The target is a DUF1488 family protein from Hyphomicrobiales.

Target sequence: MGSYRISVRRDIALAEFSVGVHDESCKSLARVDALSTMHAKKVARDLISLVRRRDPDGVFTVRRDLRPTA

Starting antibody Fv, with each chain numbered sequentially: VH: QVQLQQSGAELARPGASVKLSCKATGYDLINLDIQWVKQRPGQGMEWIGAILLALGYTRYTQKFKGKATLTADKSSSTAFMQLRSLASEDSAVYYCARRYNGDYLNYFDYWGQGTTLTVSS VL: QAVVTQESALTTSPGETVTLTCRSSTGAVTPGNYPNWVQEKPDHLFTGLIGGTSNRVPGVPARFSGSLIGDKAALTITGAQTEDEAIYFCALRYSGQWVFGGGTKLTVL

Co-folded model of the target and the binder:
């Protein structure tokens, strides 16, 4: 049973979002672009579902990060 | 180890359709965000669009909406691009490339060898 | 649509430092454009070098570095080598889409 982190970030300069998933060692497994908050929520659900096919008992923590990208 | 293998050269007549392929090996499917790029002789490159294979999400430049259709076969880790209503301006070398955006790295790291499409009457 | 502009050609010598630039028609290049640099060698051999302004693709030699200089993205080759003779493309991201520059032909004599 792995622990995973879902991060939702906003790119203020481009008015875009991205949704990432990291494993417990902080390795980035994926980061997917989104165009809105609603799209970002769907992406997060899809990424969780994708990871659960490989780790059905995985535990997920969701974080929101509204800071601009560097 | 990590490789993108594209399908062979295509010769087509105006008005036909063609389907190009890009097979990925050495990648985790979750990390296959495949980009398609057009390069005409003596010209720069045009980004056509992208497909995230694991989820089927697509994005296109406005110019290529209606011209290009991106699909994927997840079981073979293969991306496809169909080009319809071919015309002479579609003659080009088409590349696939992987974009990696883990932790905002956001680079195009590996590129296929290109597929040459010739459209002639 | 945005236009991305690069020098058409530059000449350098082995051991010299050369800087290639990438300009956006929409204004100053920012980190939000995720500047990318890609190398094309003969026979359509493409290799990614830099993404997200300064992030080197694993395996790329340390002599390649990326930055923002003034209003432009820049690729700097510190201590150019003859094998660096190639065409270099930059790409900038705008609203989820990418625009490539025309490419810079670097000659190393």
């Amino acid at each position: 049973m792995g622990s995973y982190r879902i991060s939702v970030r906003r790119d203020i300069a481009l008015a875009e979002f991205s949704v990432g998933v990291h494993d417990e060692s902080c390795k980035s497994l994926a980061r997917v672009d989104a165009l809105s908050t609603m799209h970002a929520k769907k992406v997060a659900r899809d990424l969780i579902s994708l990871v659960r096919r490989r780790d059905p008992d995985g535990v997920f923590t969701v974080r929101r990060d509204l800071r601009p990208t560097a | 180890q990590v490789q993108l293998q594209q399908s062979g050269a295509e010769l087509a007549r105006p008005g036909a359709s063609v389907k190009l392929s890009c097979k990925a090996t050495g990648y985790d499917l979750i990390n296959l965000d495949i980009q398609w790029v057009k390069q005409r002789p003596g010209q720069g490159m045009e980004w056509i669009g992208a497909i995230l294979l694991a989820l089927g999400y697509t994005r296109y430049t406005q110019k290529f909406k209606g011209k290009a259709t991106l699909t994927a076969d997840k079981s073979s880790s293969t991306a496809f691009m169909q080009l319809r209503s071919l015309a002479s301006e579609d003659s080009a070398v088409y590349y696939c490339a992987r974009r990696y955006n883990g932790d905002y790295l956001n680079y195009f790291d590996y590129w296929g060898q290109g597929t040459t499409l010739t459209v002639s009457s | 649509q945005a236009v991305v502009t690069q020098e058409s050609a530059l000449t350098t010598s082995p051991g010299e430092t050369v800087t290639l630039t990438c300009r956006s028609s929409t204004g100053a290049v920012t980190p939000g454009n995720y500047p990318n640099w890609v190398q094309e060698k003969p026979d359509h051999l493409f290799t990614g070098l830099i993404g997200g302004t300064s992030n080197r693709v694993p395996g790329v030699p340390a002599r390649f570095s990326g930055s923002l200089i003034g209003d432009k993205a820049a690729l700097t080759i510190t201590g150019a080598q003859t094998e660096d003779e190639a065409i270099y493309f930059c790409a900038l991201r705008y609203s989820g889409q990418w625009v490539f520059g025309g490419g810079t032909k670097l000659t190393v004599l």

All structures and outcomes here are computed, and none has been tested by experiment.

## Mutant 1

Problem: The reference, meaning the best design so far, begins as the starting antibody. How does light P31T in CDR-L1 compare?

Solution: It ranks about the same and is not kept. Light Pro31 has no steady contact, whereas threonine hydrogen-bonds to the backbone of target Ala70. Meanwhile, heavy Ile30 loses its packing against target Leu29.

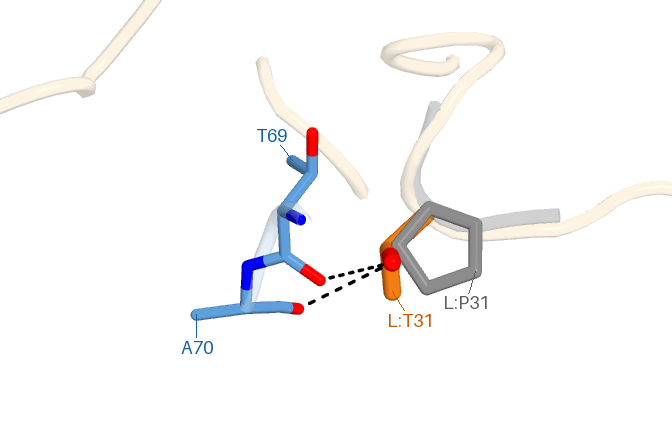
Light P31T near target Thr69 and Ala70, with the old side chain gray, the new one orange and target residues blue. Here and below, any dashes link polar atoms that lie close in one sampled model; the text follows the consensus of the predictions, so the two can differ.

## Mutant 2

Problem: What do heavy D28E, L55Y and Y104Q do together?

Solution: They are predicted to destabilize the complex greatly. In the reference, heavy Asp28 forms a salt bridge with target Arg54, heavy Leu55 rests against helical target residues Asp46 and Leu47, and heavy Tyr104 touches target Arg9, Ser18 and Arg31. The mutant has no reliable placement, and no single change can be blamed.

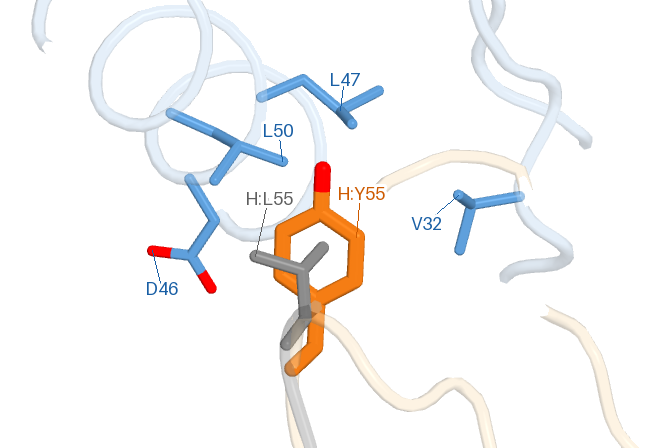
Heavy L55Y, overlaid on the reference pose, near target Asp46, Leu47 and Leu50.

## Mutant 3

Problem: How do heavy I30Q, L55H and R59F fare?

Solution: The mutant scores far below the reference, and its position on the target is uncertain. Heavy Ile30 normally packs against target Leu29, Ala30 and Leu50, and heavy Arg59 against target Leu35. Polar replacements for heavy Ile30 and Leu55 may suit this largely hydrophobic surface poorly, though neither is tested alone.

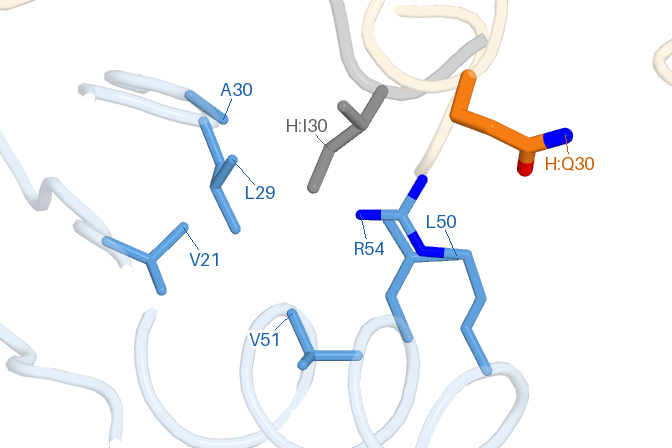
Heavy I30Q, overlaid on the reference pose, near target Leu29, Ala30 and Leu50.

## Mutant 4

Problem: What if heavy D28E and L55Y accompany heavy G102Y?

Solution: The modelled interaction gets much weaker, with no dependable pose. Heavy Gly102, in CDR-H3, only grazes target Ser28 in the reference. Suspicion falls on the pair shared with mutant 2, which lengthens a salt-bridging side chain and adds bulk against the helix.

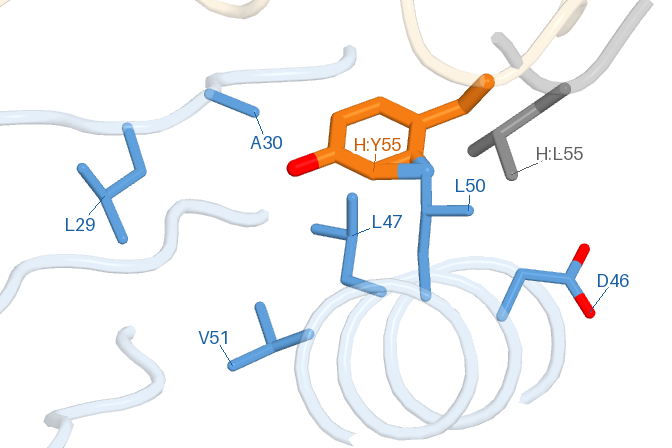
Heavy L55Y near target Asp46, Leu47 and Leu50.

## Mutant 5

Problem: What does heavy N101Y do in CDR-H3?

Solution: It is predicted to stabilize the complex and becomes the reference. Asparagine packs only against target Arg31, while tyrosine covers the strand from Arg31 to Asp33 and hydrogen-bonds to Asp33. A ring with a polar tip seems suited to this mixed surface. Nearby, heavy Asp103 gains contacts with target Arg9 and His22, while heavy Tyr104 stops packing against target Arg31.

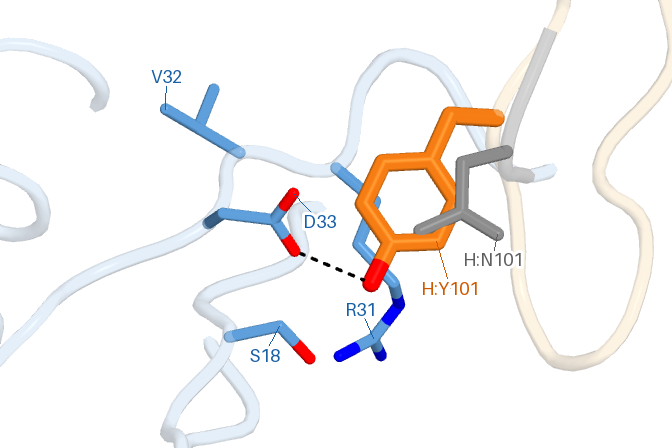
Heavy N101Y near target Arg31, Val32 and Asp33.

## Mutant 6

Problem: Does light S95A in CDR-L3 make a difference?

Solution: The ranking holds about level, and the reference stays. Serine and alanine both just brush target Glu16, so the hydroxyl appears dispensable.

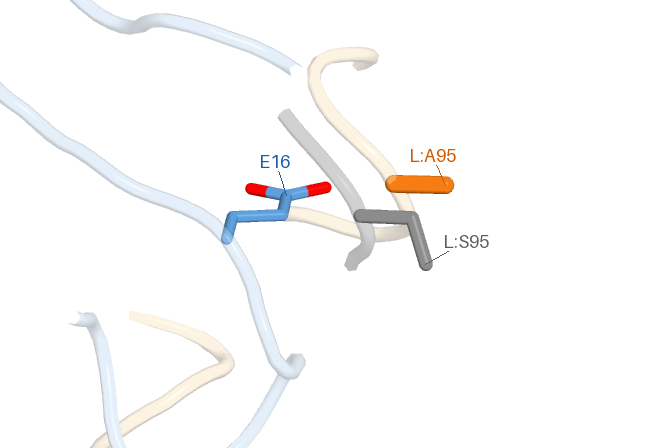
Light S95A beside target Glu16.

## Mutant 7

Problem: What comes of heavy G102D with light P31T and G96S?

Solution: The mutant scores roughly even with the reference and is set aside. Heavy Asp102 settles against target Ser28, and the light Ser96 backbone hydrogen-bonds to target Glu16, where the glycines made only glancing contact. Light Thr31 loosens proline's contact with target Ala70, and heavy Ile30 leaves target Leu29. Gains and losses may cancel.

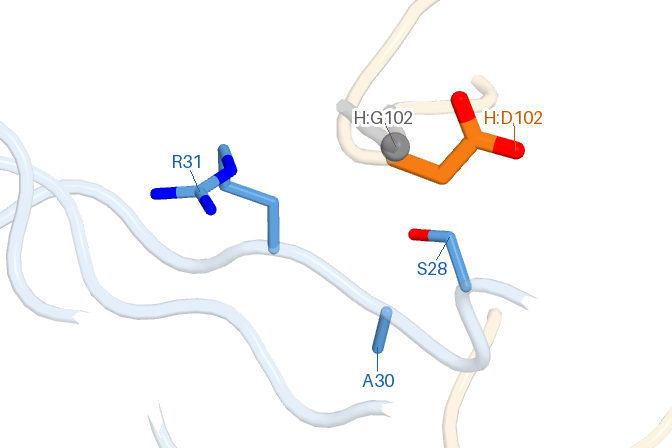
Heavy G102D near target Ser28, Ala30 and Arg31.

## Mutant 8

Problem: How does light Y94F in CDR-L3 compare?

Solution: It ranks about the same, leaving the reference in place. Neither ring touches the target consistently, which probably explains why the hydroxyl matters little.

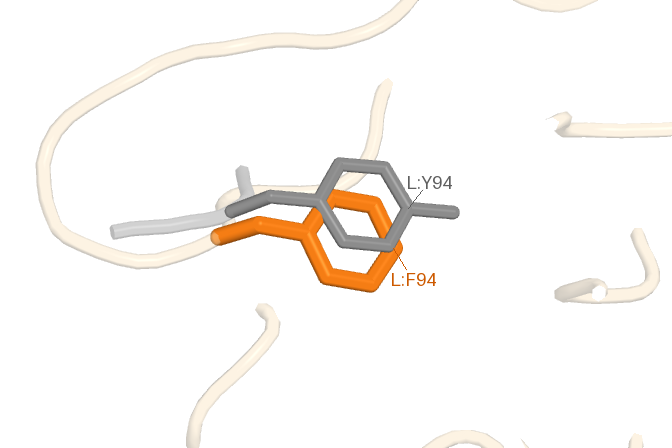
Light Y94F, with no target residue close enough to draw.

## Mutant 9

Problem: What follows from heavy D28Y, Y57L and Y101W?

Solution: The mutant ranks far lower and cannot be placed with confidence. It removes the charge paired with target Arg54 and the tyrosine hydroxyls that bond to target Asp46 and Asp33. The heavy Tyr57 ring, which lay against target Val32 and Val43, goes too. Any of these losses could contribute.

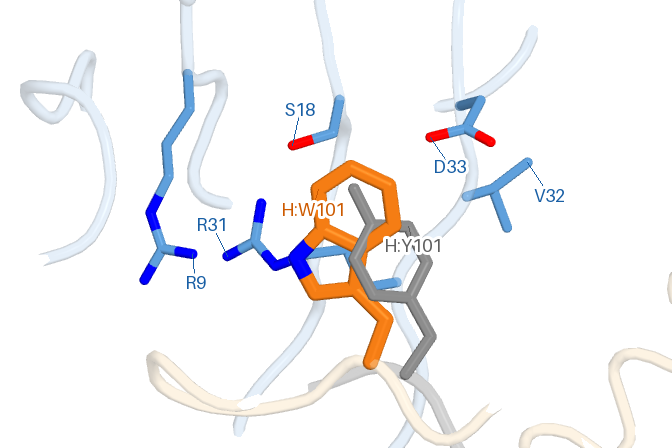
Heavy Y101W near target Ser18, Arg31, Val32 and Asp33.

## Mutant 10

Problem: How do heavy L52F and G102D fare with light P31T?

Solution: The modelled interaction gets stronger, and all three changes enter the reference. In CDR-H2, heavy Phe52 packs against target Val32, as leucine did. Heavy Asp102 only skims the target, and light Thr31 gives up proline's contact with target Ala70. Elsewhere, heavy Arg59 hydrogen-bonds to the backbone of target Ala34, the light Gly96 backbone bonds to target Glu16, and heavy Lys74 no longer sits near the like-charged target Arg53. The larger ring may fit better, but its effect is not isolated.

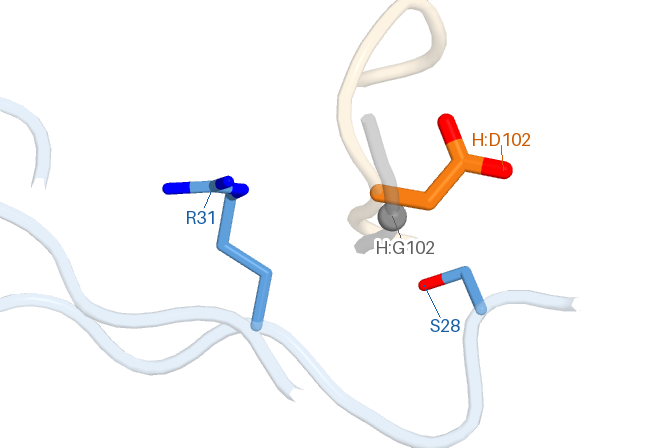
Heavy G102D near target Ser28 and Arg31.

## Mutant 11

Problem: What happens when heavy D102G and light T31P restore the original residues, alongside light Q97I?

Solution: This mutant scores below the reference. Light Pro31 packs against target Thr69 and Ala70, heavy Gly102 remains peripheral, and light position 97 has no steady contact either way. Heavy Phe52 gains contacts, but heavy Arg59 loses its bond to target Ala34. The contacts do not clearly explain the drop, though it cautions against crediting Phe52 alone for mutant 10.

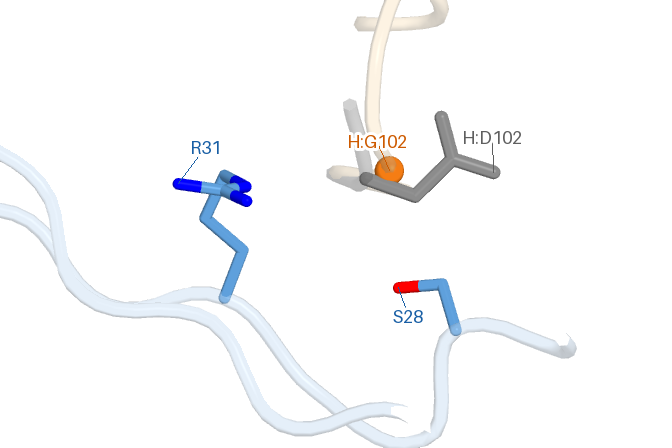
Heavy D102G near target Ser28 and Arg31.

## Mutant 12

Problem: What does light Q97L do in CDR-L3?

Solution: Predicted stability is essentially unchanged, so the change is not kept. Neither glutamine nor leucine holds a contact with the target. A new hydrogen bond from heavy Tyr104 to target Arg67 brings no evident benefit.

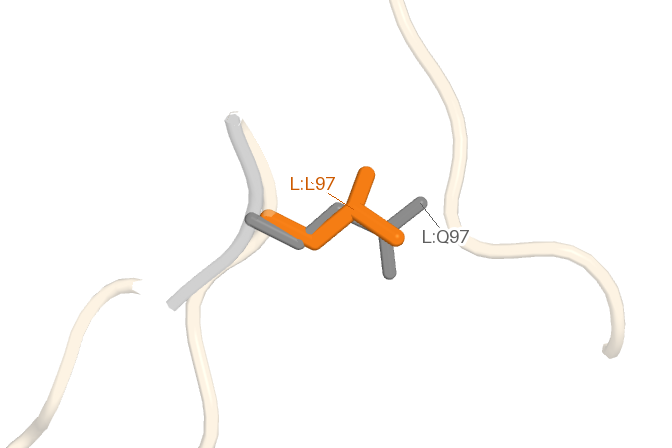
Light Q97L, with no target residue within drawing range.

## Mutant 13

Problem: How does heavy L55V in CDR-H2 compare?

Solution: It is predicted to destabilize the complex. Leucine lies against target Asp46, Leu47 and Leu50, while the shorter valine hardly reaches Asp46. Heavy Tyr101 also loses its hydrogen bond to target Asp33. This site seems to need reach as well as hydrophobicity.

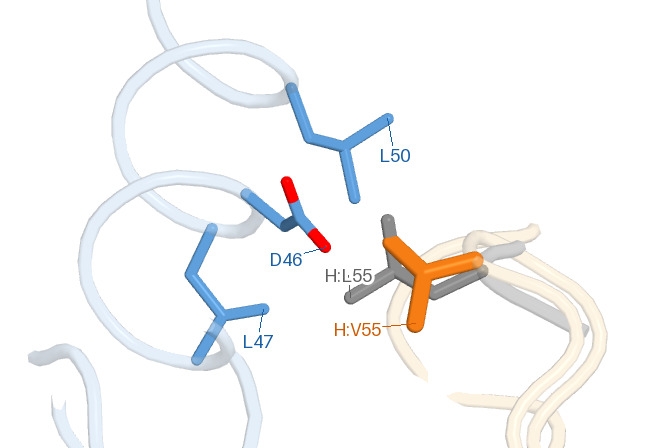
Heavy L55V near target Asp46, Leu47 and Leu50.

## Mutant 14

Problem: What is the effect of light S95N?

Solution: The mutant ranks about level, and the reference stands. Like serine, asparagine only grazes target Leu14 and Glu16. Together with mutant 6, this suggests a tolerant edge position.

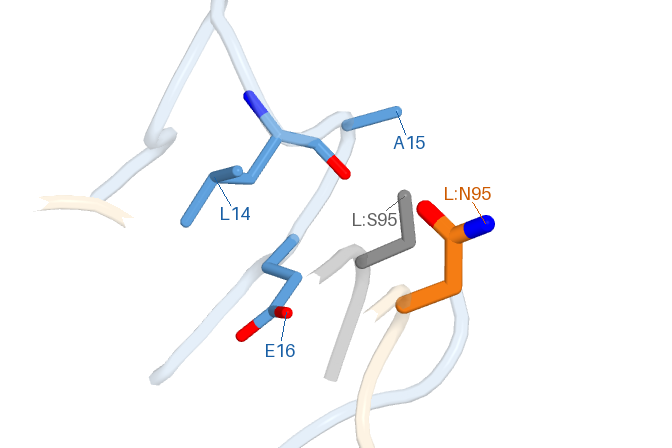
Light S95N near target Leu14, Ala15 and Glu16.

## Mutant 15

Problem: What does heavy D103I do in CDR-H3?

Solution: The modelled interaction gets weaker. Aspartate forms a salt bridge with target Arg31 and hydrogen-bonds to His22 and, through its backbone, Arg9. Isoleucine merely packs against Arg9. Heavy Asp102 takes over the His22 and Arg31 interactions, but heavy Arg59 and Tyr101 lose hydrogen bonds. This basic patch appears to prefer its acid at position 103.

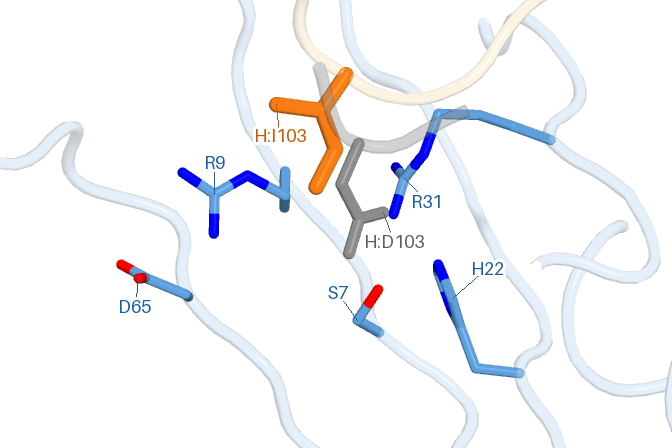
Heavy D103I near target Arg9, His22 and Arg31.

## Mutant 16

Problem: How does heavy F52D in CDR-H2 fare?

Solution: It ranks far lower. Aspartate scarcely touches target Val32, where phenylalanine packed, and a charge is probably costly beside this hydrophobic residue. The disruption spreads: heavy Asp28 loses its salt bridge, heavy Arg59 and Tyr101 lose hydrogen bonds, and heavy Asp33 comes near the like-charged target Asp33.

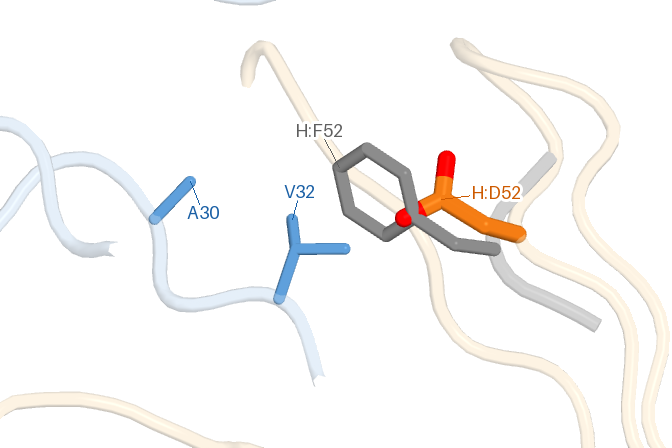
Heavy F52D near target Ala30 and Val32.

## What the target wants

The best design is mutant 10, carrying heavy L52F, N101Y and G102D with light P31T. It ranks far higher than the start, with a moderately confident predicted interface.

Final sequence: VH: QVQLQQSGAELARPGASVKLSCKATGYDLINLDIQWVKQRPGQGMEWIGAIFLALGYTRYTQKFKGKATLTADKSSSTAFMQLRSLASEDSAVYYCARRYYDDYLNYFDYWGQGTTLTVSS VL: QAVVTQESALTTSPGETVTLTCRSSTGAVTTGNYPNWVQEKPDHLFTGLIGGTSNRVPGVPARFSGSLIGDKAALTITGAQTEDEAIYFCALRYSGQWVFGGGTKLTVL

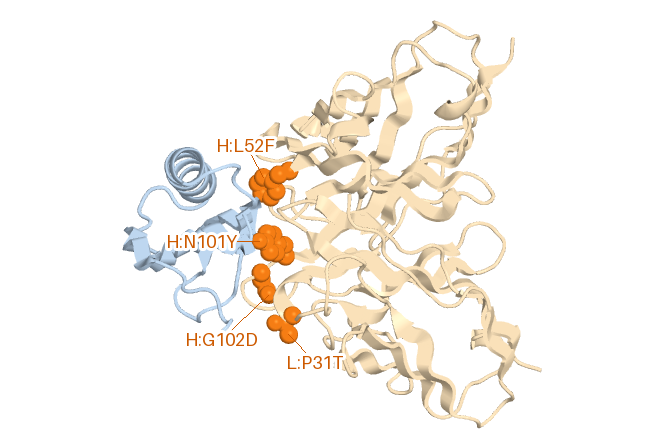
The final complex, with the target pale blue, the binder pale orange and changed side chains as orange spheres.

The predictions favor hydrophobic side chains against target Val32 and the helix bearing Leu47 and Leu50, supplied by heavy Ile30, Phe52, Leu55 and Tyr57. Along the strands, they favor tyrosine at heavy 101, bonding to target Ser18 and Asp33, and aspartate at heavy 103, facing target His22 and Arg31.

The best model also pairs heavy Asp28 with target Arg54, heavy Arg99 with target Asp33, and light Arg93 with target Glu16 and Asp33, though none is tested alone. Light positions 94, 95 and 97 tolerate the single changes tried, without gain.

The predictions argue against an acid at heavy 52, a shorter side chain at heavy 55, a hydrophobic replacement at heavy 103, and altering several established contacts at once.